Designing a minibinder against a bacterial DNA-deoxyinosine glycosylase

A surface that mixes charged and nonpolar groups poses a chemical problem: a binder must cover the nonpolar side chains without burying charges unpaired or pressing like charges together. The site considered here, on a DNA-deoxyinosine glycosylase from Bacillota, is such a surface, with lysine, arginine and acidic residues set among aliphatic and aromatic ones. Every structure and outcome below is a computed prediction, and none comes from a binding experiment.

The target sequence, possibly one domain of the enzyme, is: MCKRIVGLDPIVFKDSRVLILGSMPSVISLKEQMYYANKTNRFWKVLEAIYQENDKIKLLKTSHIALWDICHSCIRKTSADSEIKDIEPNDIQELLNRYKNIEKVICNGRTSQNTMQKYFPNIQTVYCPSTSSANARFSLEQLIEIYKKEIYE

The starting binder, 88 residues long, is: DEEEEERILAAFREFLARYLEENPGIENDALQRRFSWLFKRFLKRQGLIADDGEEEEPPPGFQSFDDDFAKYLPIFRQLRKELAEALQ

Predicted starting complex, target first:
């Protein structure tokens, strides 16, 4: 009935400069074992527009972007349920200690920002609007502008 | 290339089978947590990436911490997907 799910491994390189965090991968992302695999999520469209590269790993390597999620594991009742229980967080601080070139931590969505504030209040983060299609407040063009600004600053 | 990738896949599956024999009763979530570390350790032992001398088990969920691992991320993703499917 309720099932403990385990999130994705980080994608991170020694020369990564920006870490972008979500809270927990979607069901489709877990099935495909790739961040933001749901075709409706605009994350990759945003990065591909900024960097003009379609190969996701090559894009991350050449842009110096690392990806992870805050929740290592949690209990989720259904795939459609937004309520996440019994969060076991990933050790974001240890990642930053090992990857000293990471100088900025961006939260993809308000849930990610709130979760970082709860578990890692001493880690400075920057908020960006969620790239999920459920976030109807922001167009693709607005997301491109916001993410580009925060990644480059 | 494809031939080298198939050789690496086969060799890692054998490495993993041996690891599981040496760690009977490992929980599914524990295996998932240390999978990236196991693959990195395998790559070091195969001489495919530089041995950085790091032997401590990393925190769960970490992937490789060097650029040489990036070359093998497509293979890792395939193996990770196979693991997730097998553990369902």
């Amino acid at each position: 009935m309720c099932k403990r799910i385990v999130g994705l491994d980080p994608i991170v390189f020694k020369d990564s400069r920006v870490l972008i965090l979500g809270s927990m991968p979607s069901v489709i992302s877990l099935k495909e074992q790739m961040y933001y695999a749901n075709k409706t999520n605009r994350f990759w469209k945003v990065l591909e527009a900024i960097y003009q590269e379609n190969d996701k790993i090559k894009l991350l390597k050449t842009s110096h972007i690392a990806l992870w999620d805050i929740c290592h594991s949690c209990i989720r009742k259904t795939s459609a349920d937004s309520e996440i229980k019994d969060i076991e967080p990933n050790d974001i601080q240890e990642l930053l200690n090992r990857y000293k070139n990471i100088e900025k931590v961006i939260c993809n969505g308000r849930t990610s920002q709130n979760t970082m504030q709860k578990y890692f209040p001493n880690i400075q983060t920057v908020y960006c609007p969620s790239t999920s299609s459920a976030n109807a407040r922001f167009s693709l063009e607005q997301l491109i502008e916001i993410y580009k600004k925060e990644i480059y600053e | 290339d494809e031939e080298e990738e198939e050789r690496i896949l086969a060799a890692f599956r054998e490495f993993l089978a041996r690891y599981l024999e040496e760690n009977p009763g490992i929980e599914n979530d524990a295996l998932q947590r240390r999978f990236s570390w196991l693959f990195k350790r395998f790559l070091k032992r195969q001489g495919l990436i530089a041995d950085d001398g790091e032997e401590e088990e990393p925190p769960p969920g970490f992937q490789s911490f060097d650029d040489d691992f990036a070359k093998y991320l497509p293979i890792f993703r395939q193996l990770r997907k196979e693991l997730a499917e097998a553990l369902q």

Each step alters the best design so far, called the incumbent, and is judged against it. Substitutions are always in the binder. The first incumbent is the starting design, which cannot be placed on the target with confidence.

The first step, p.Glu54Asp, leaves predicted binding about the same. It shortens an acidic side chain in a binder loop by one methylene group and keeps the charge. Neither version has a reliable position on the target, so there are no contacts to compare, and Glu54 stays.

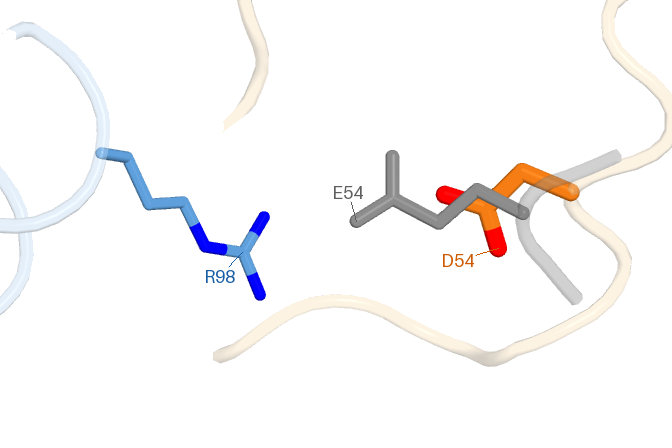
The p.Glu54Asp substitution is shown with target Arg98, the old side chain in gray, the new one in orange and the target residue in blue. The close-ups each come from a single predicted structure, whose polar contacts are dashed; the text goes by what most predictions agree on, which may be fewer bonds.

With p.Ser36Tyr, the design is a poorer predicted binder. A small hydroxyl side chain in the binder's second helix becomes a bulky phenol. The placement is uncertain both before and after, so contacts cannot account for the loss. Ser36 is kept.

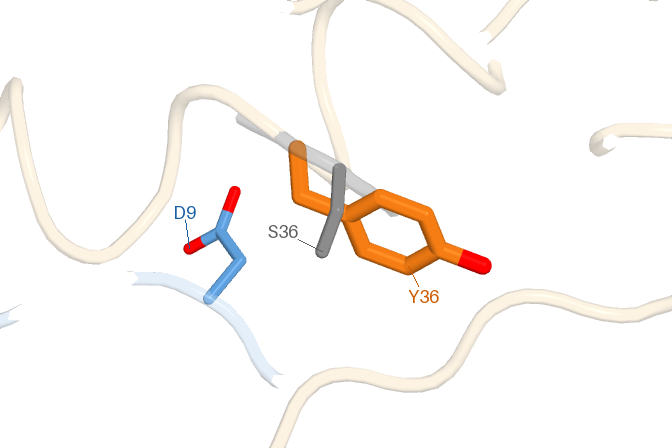
The p.Ser36Tyr substitution is shown with target Asp9.

The substitution p.Pro60Asn makes no appreciable predicted difference. Replacing proline frees the loop backbone and adds a polar amide, but the binder still finds no dependable docking arrangement. The starting design remains the incumbent.

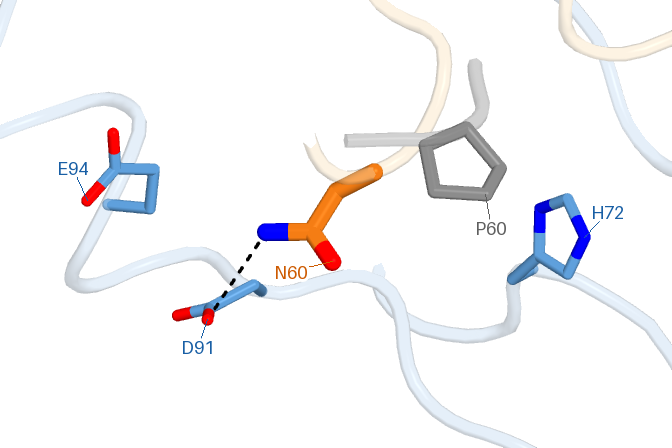
The p.Pro60Asn substitution is shown with target His72, Asp91 and Glu94.

In the binder's third helix, p.Ala70Gln is neutral in the prediction. Glutamine suits a helix and offers hydrogen-bonding groups that alanine lacks, yet the complex is as ill defined as before. Ala70 is retained.

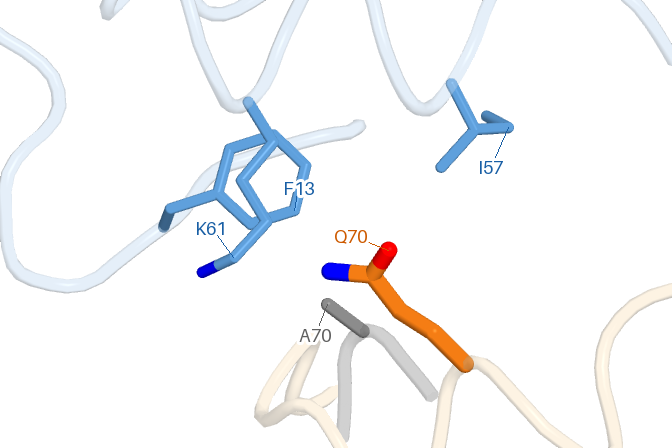
The p.Ala70Gln substitution is shown with target Phe13, Ile57 and Lys61.

Farther along that helix, p.Ala84Tyr brings a large predicted gain. The binder now has a credible position on the target, with Tyr84 lying against target Leu30 and Lys31. An aromatic ring can cover both a leucine and the hydrocarbon stem of a lysine, and this probably supplies an anchor that the alanine methyl could not. The Tyr84 design becomes the incumbent.

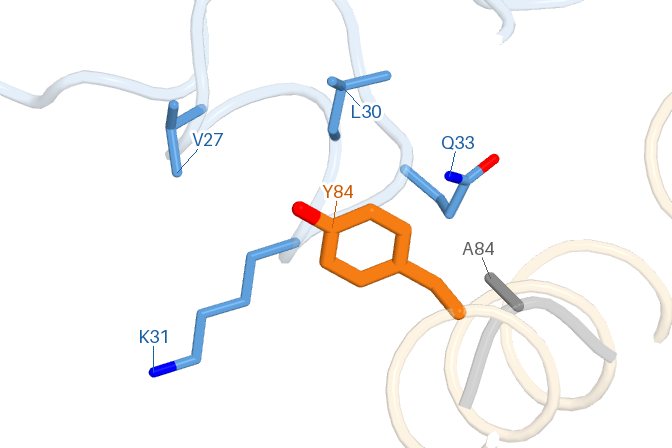
The p.Ala84Tyr substitution is shown with target Val27, Leu30, Lys31 and Gln33.

Next, p.Phe62Trp yields neither a predicted gain nor a loss. Phe62, in the loop before the third helix, rests against target Trp68, Glu94, Leu95 and Arg98. Tryptophan keeps most of these neighbours but trades Glu94 for Tyr99. Elsewhere, binder Phe65 stops packing against target Asp9, and binder Arg77 against target Gln33. The patch seems to accept either ring, with no net benefit from the larger one, and Phe62 stays.

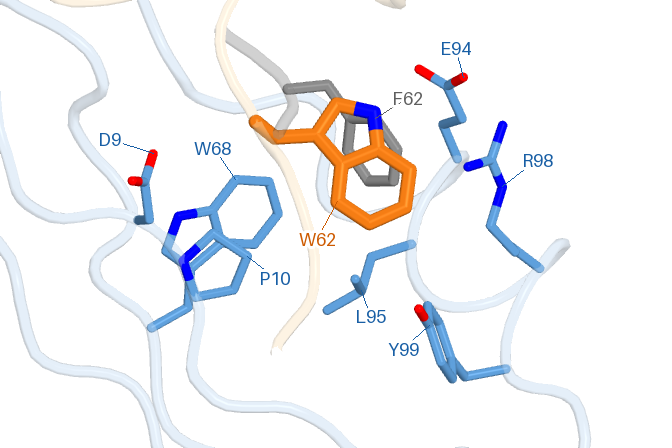
The p.Phe62Trp substitution is shown with target Pro10, Trp68, Glu94, Leu95, Arg98 and Tyr99.

Together, p.Glu55Asp and p.Tyr84Glu give a poorer predicted binder. Loop position 55 makes no persistent contact as either acid. Glu84 gives up the tyrosine's hold on target Leu30 and Lys31 and only grazes target Gln33. Binder Arg77 loses its salt bridge and backbone hydrogen bond to target Glu32, bonding to the Gln33 backbone instead, while binder Phe62 picks up target Pro10. Removal of the ring is the likelier cause, although the pair does not isolate it. Both substitutions are dropped.

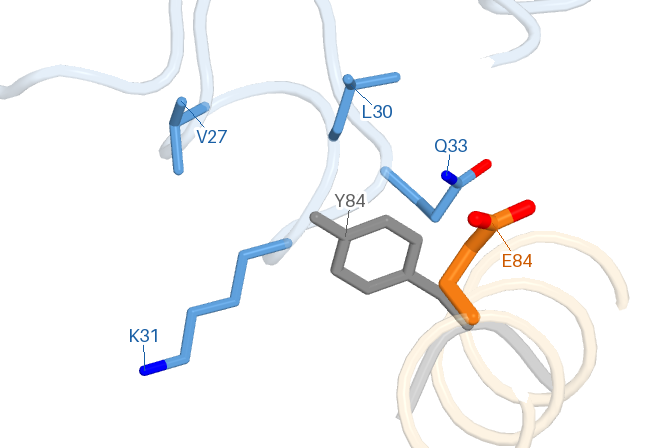
The p.Tyr84Glu substitution is shown with target Val27, Leu30, Lys31 and Gln33.

The charge reversal p.Arg80Asp causes a large predicted loss. Arg80, in the third helix, lies against target Gln33, and with aspartate in its place the whole binder loses its well-defined position. A carboxylate may be unwelcome near a site that includes the acidic target residues Asp9 and Glu32, and aspartate is also a weak helix former. The incumbent stands.

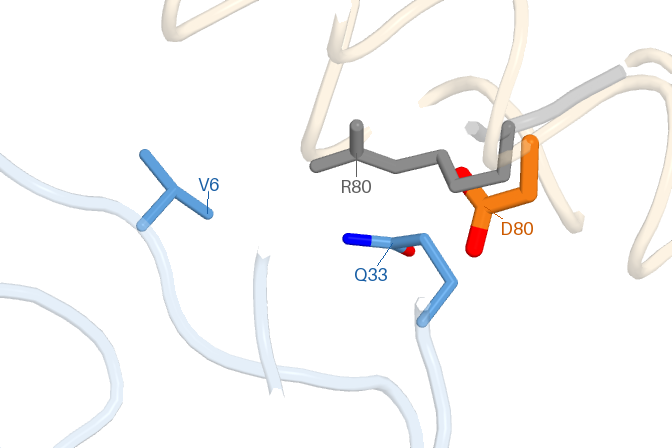
The p.Arg80Asp substitution is shown with target Val6 and Gln33.

At the same position, p.Arg80Ser leaves predicted binding essentially unchanged. Serine still meets target Gln33, so neither the length nor the positive charge of arginine appears necessary. Since serine is no strong helix former either, the comparison suggests that aspartate's negative charge is the main trouble in the previous step. Arg80 is kept.

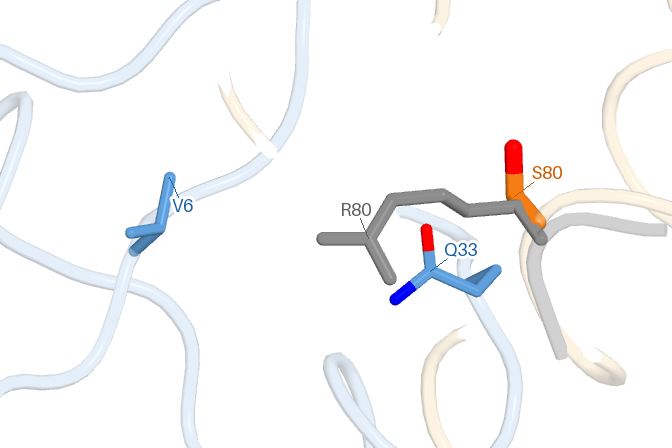
The p.Arg80Ser substitution is shown with target Val6 and Gln33.

Combining p.Ser64Ala with p.Arg77Val produces a better predicted binder. In the loop, Ser64 touches and hydrogen-bonds to target Tyr99, whereas Ala64 only brushes target Pro10, Val12 and Tyr99. In the third helix, Arg77 pairs with the side chain and backbone of target Glu32 and leans on Gln33, whereas Val77 lightly contacts Glu32, Gln33 and Met34. Packing against target Pro10 passes from binder Phe65 to Phe62.

These contacts do not readily explain the gain, because polar bonds disappear. Such bonds may barely repay the cost of displacing water, and smaller nonpolar groups may let the binder settle more comfortably. Neither substitution can be credited alone, and both enter the incumbent.

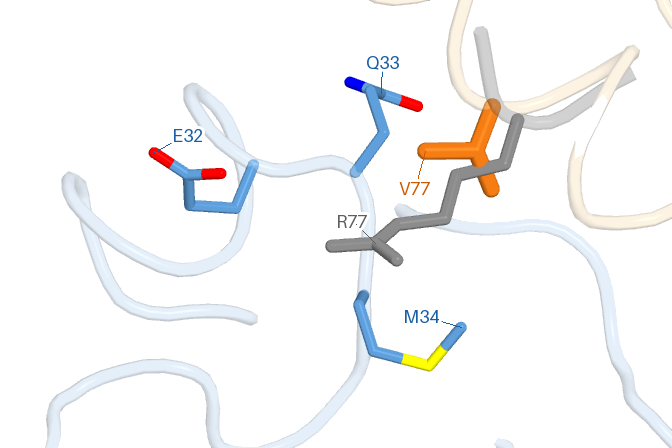
The p.Arg77Val substitution is shown with target Glu32, Gln33 and Met34.

A step with p.Phe76Gln results in a predicted loss. Phe76, in the third helix, makes only glancing contact with target Asp9, and glutamine makes no lasting contact at all. Binder Phe65 also loses its packing against Asp9. Binder Arg80 gains a salt bridge to target Asp9 and a hydrogen bond to Gln33, and binder Tyr84 reaches Gln33 too, but these do not compensate. The ring may serve mainly to support the binder's own structure, and it is retained.

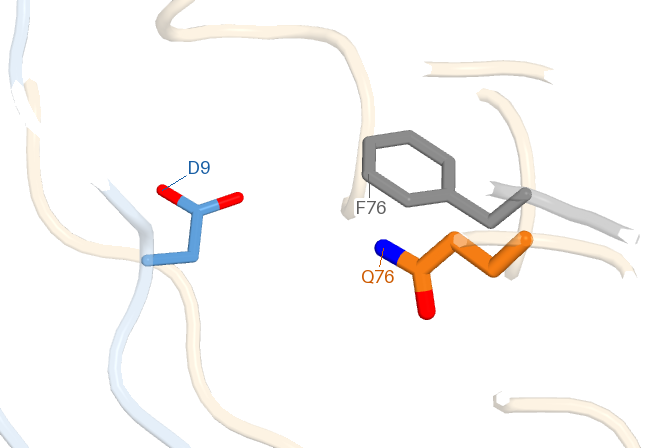
The p.Phe76Gln substitution is shown with target Asp9.

Back in the loop, p.Ala64Phe makes a poorer predicted binder. The new ring presses against target Tyr99, but alanine's light contacts with target Pro10 and Val12 vanish, and binder Phe62 comes away from target Pro10 and Trp68. A bulky residue here seems to win its own contact by dislodging a neighbour. Ala64 stays.

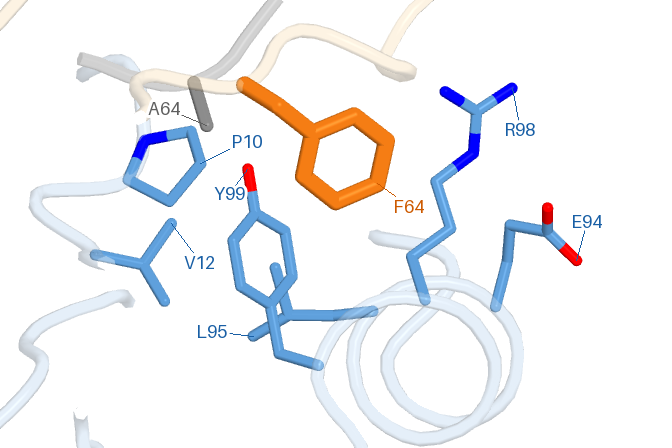
The p.Ala64Phe substitution is shown with target Pro10, Val12, Leu95, Arg98 and Tyr99.

The pair p.Phe62Asp and p.Asp67Gln leads to a large predicted loss. Asp62 forms a salt bridge with target Arg98 but abandons the phenylalanine's packing against Pro10, Trp68, Glu94, Leu95 and Arg98. Gln67, in the third helix, sits against target Phe13, where Asp67 only skims Phe13 and Lys14. Binder Phe65 loses its packing against target Asp9. An ion pair is probably a poor exchange for covering a largely nonpolar patch, though the two effects are not separated. Neither substitution is adopted.

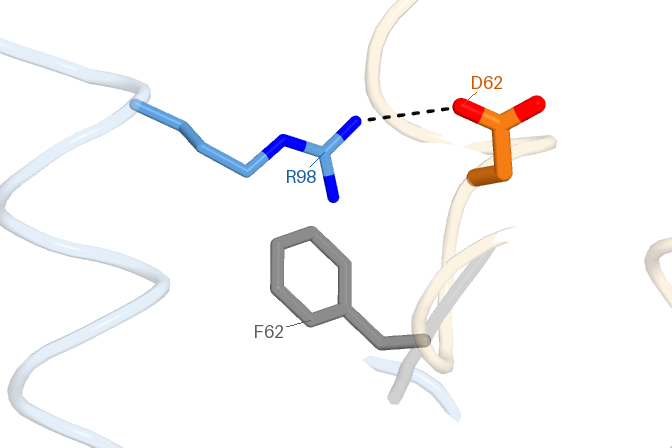
The p.Phe62Asp substitution is shown with target Arg98, with the old binder superimposed on the new pose.

With p.Phe65Leu and p.Tyr84Val, predicted binding is about level with the incumbent's. Loop residue Phe65 lies against target Asp9 and makes backbone-to-backbone hydrogen bonds with Pro10 and Val12. Leucine preserves all this and extends the packing to Pro10 and Ile11, while binder Asp67 settles against target Phe13. Val84, however, leaves target Leu30 and Lys31 and merely brushes Gln33. A gain at 65 may offset a loss at 84, but the pair cannot establish that. It does show that the binder can now stay in place without Tyr84. The incumbent is unchanged.

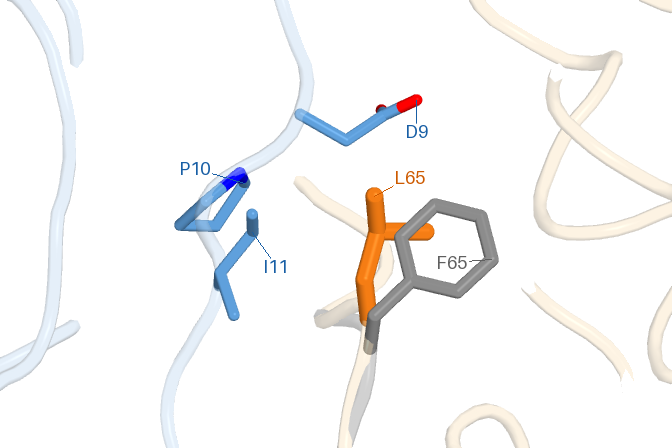
The p.Phe65Leu substitution is shown with target Asp9, Pro10 and Ile11.

In the second helix, p.Arg33Tyr gives a predicted loss. Binder Arg33 lies against target His72, hydrogen-bonds to it and forms a salt bridge with target Glu88. Tyrosine keeps both interactions with His72 and adds packing against target Val6, but it cannot pair with the carboxylate as a cation does. This salt bridge appears to be worth more than the added nonpolar contact, and Arg33 is kept.

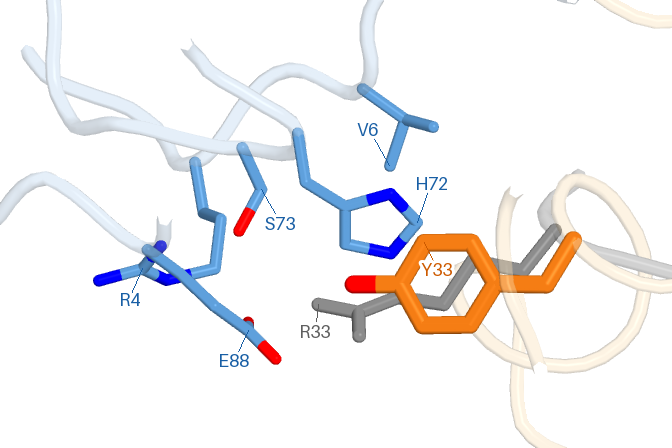
The p.Arg33Tyr substitution is shown with target Arg4, Val6, His72, Ser73 and Glu88.

Made alone, p.Phe65Ile yields a better predicted binder. Isoleucine retains the backbone hydrogen bonds to target Pro10 and Val12 and fits against Asp9, Pro10 and Ile11, where phenylalanine covers only Asp9. Binder Asp67 again comes to rest against target Phe13. A branched aliphatic group seems to match this target loop more closely than a flat ring. Leucine makes the same contacts but appears only in a pair, so the two cannot be ranked. Ile65 joins the incumbent.

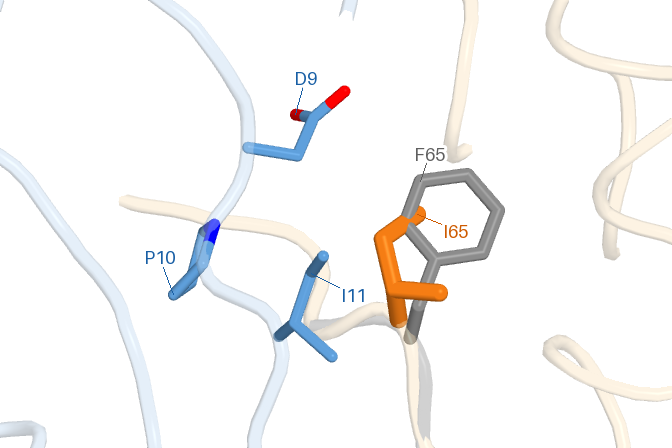
The p.Phe65Ile substitution is shown with target Asp9, Pro10 and Ile11.

The substitution p.Leu73Tyr has little net effect on predicted binding. Leu73, in the third helix, contacts target Ile57, and tyrosine additionally reaches Ile11 and Met34. Binder Val77 closes on target Met34. Binder Asp67 gains a hydrogen bond to the backbone of target Lys14 but also approaches the like-charged target Asp15, and that repulsion may cancel the added contacts. Leu73 remains.

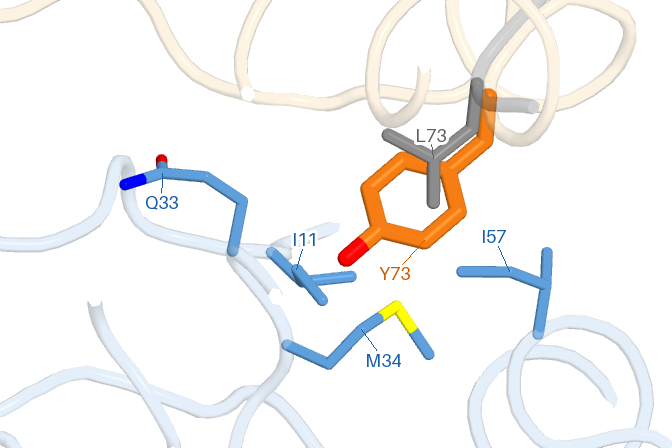
The p.Leu73Tyr substitution is shown with target Ile11, Gln33, Met34 and Ile57.

When p.Phe62Leu accompanies p.Leu73Tyr, the result is a poorer predicted binder. Leu62 keeps target Trp68, Glu94 and Leu95 but falls short of Pro10 and Arg98, and Tyr73 now contacts only target Ile57, as leucine does. Binder Ile65 loses its packing against target Pro10, and binder Asp67 against Phe13. Because p.Leu73Tyr alone is neutral on the same incumbent, the loss points to position 62, where leucine seems unable to span the patch as a ring does. Neither substitution is kept.

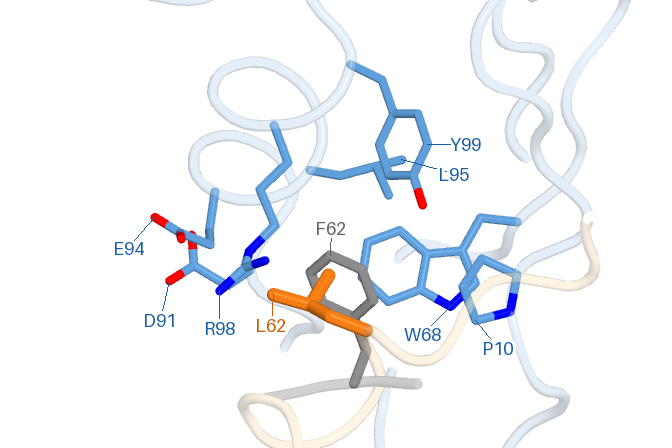
The p.Phe62Leu substitution is shown with target Pro10, Trp68, Glu94, Leu95 and Arg98.

The best design overall carries p.Ser64Ala, p.Phe65Ile, p.Arg77Val and p.Ala84Tyr. It is a far better predicted binder than the starting design, and its interface is modelled with confidence.

Its sequence is: DEEEEERILAAFREFLARYLEENPGIENDALQRRFSWLFKRFLKRQGLIADDGEEEEPPPGFQAIDDDFAKYLPIFVQLRKELYEALQ

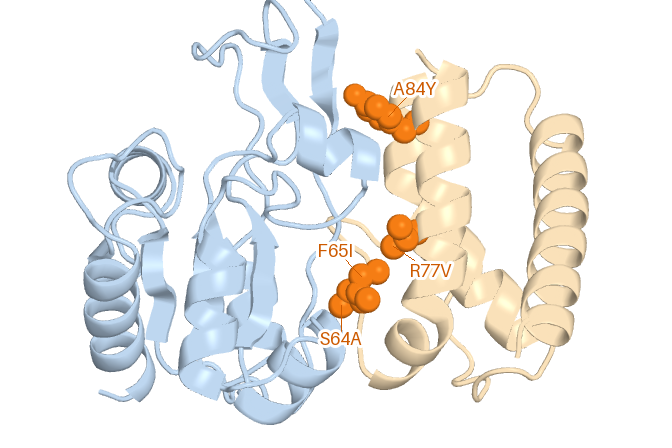
The final complex is shown with the target in pale blue, the binder in pale orange and the side chains that differ from the start as orange spheres.

For this target, the predictions favor an interface carried by a binder loop and the helices on either side. In the loop, they favor an aromatic residue at 62 over the target patch around Trp68, Leu95 and Arg98, a small residue at 64 beside target Tyr99, and isoleucine at 65, with its side chain against target Asp9, Pro10 and Ile11 and its backbone bonded to Pro10 and Val12. In the third helix, they favor tyrosine at 84 against target Leu30 and Lys31, phenylalanine at 76, leucine or tyrosine at 73 against target Ile57, and valine at 77 in combination with Ala64. In the second helix, they favor arginine at 33, which in the final model pairs with target Glu88 and hydrogen-bonds to His72 and Ser73. Binder Ser36 bonds to target Asp9 there, and binder Lys81 forms a salt bridge with target Glu32, though the value of Lys81 is untested.

The predictions disfavor aspartate at binder position 80, bulky rings at 36 and 64, and giving up the ring at 62 or 76. Acids at 62 and 84 also look unfavorable, on the weaker evidence of paired substitutions. Above all, they favor a new contact only when it leaves the neighbouring packing and useful charge pairs intact.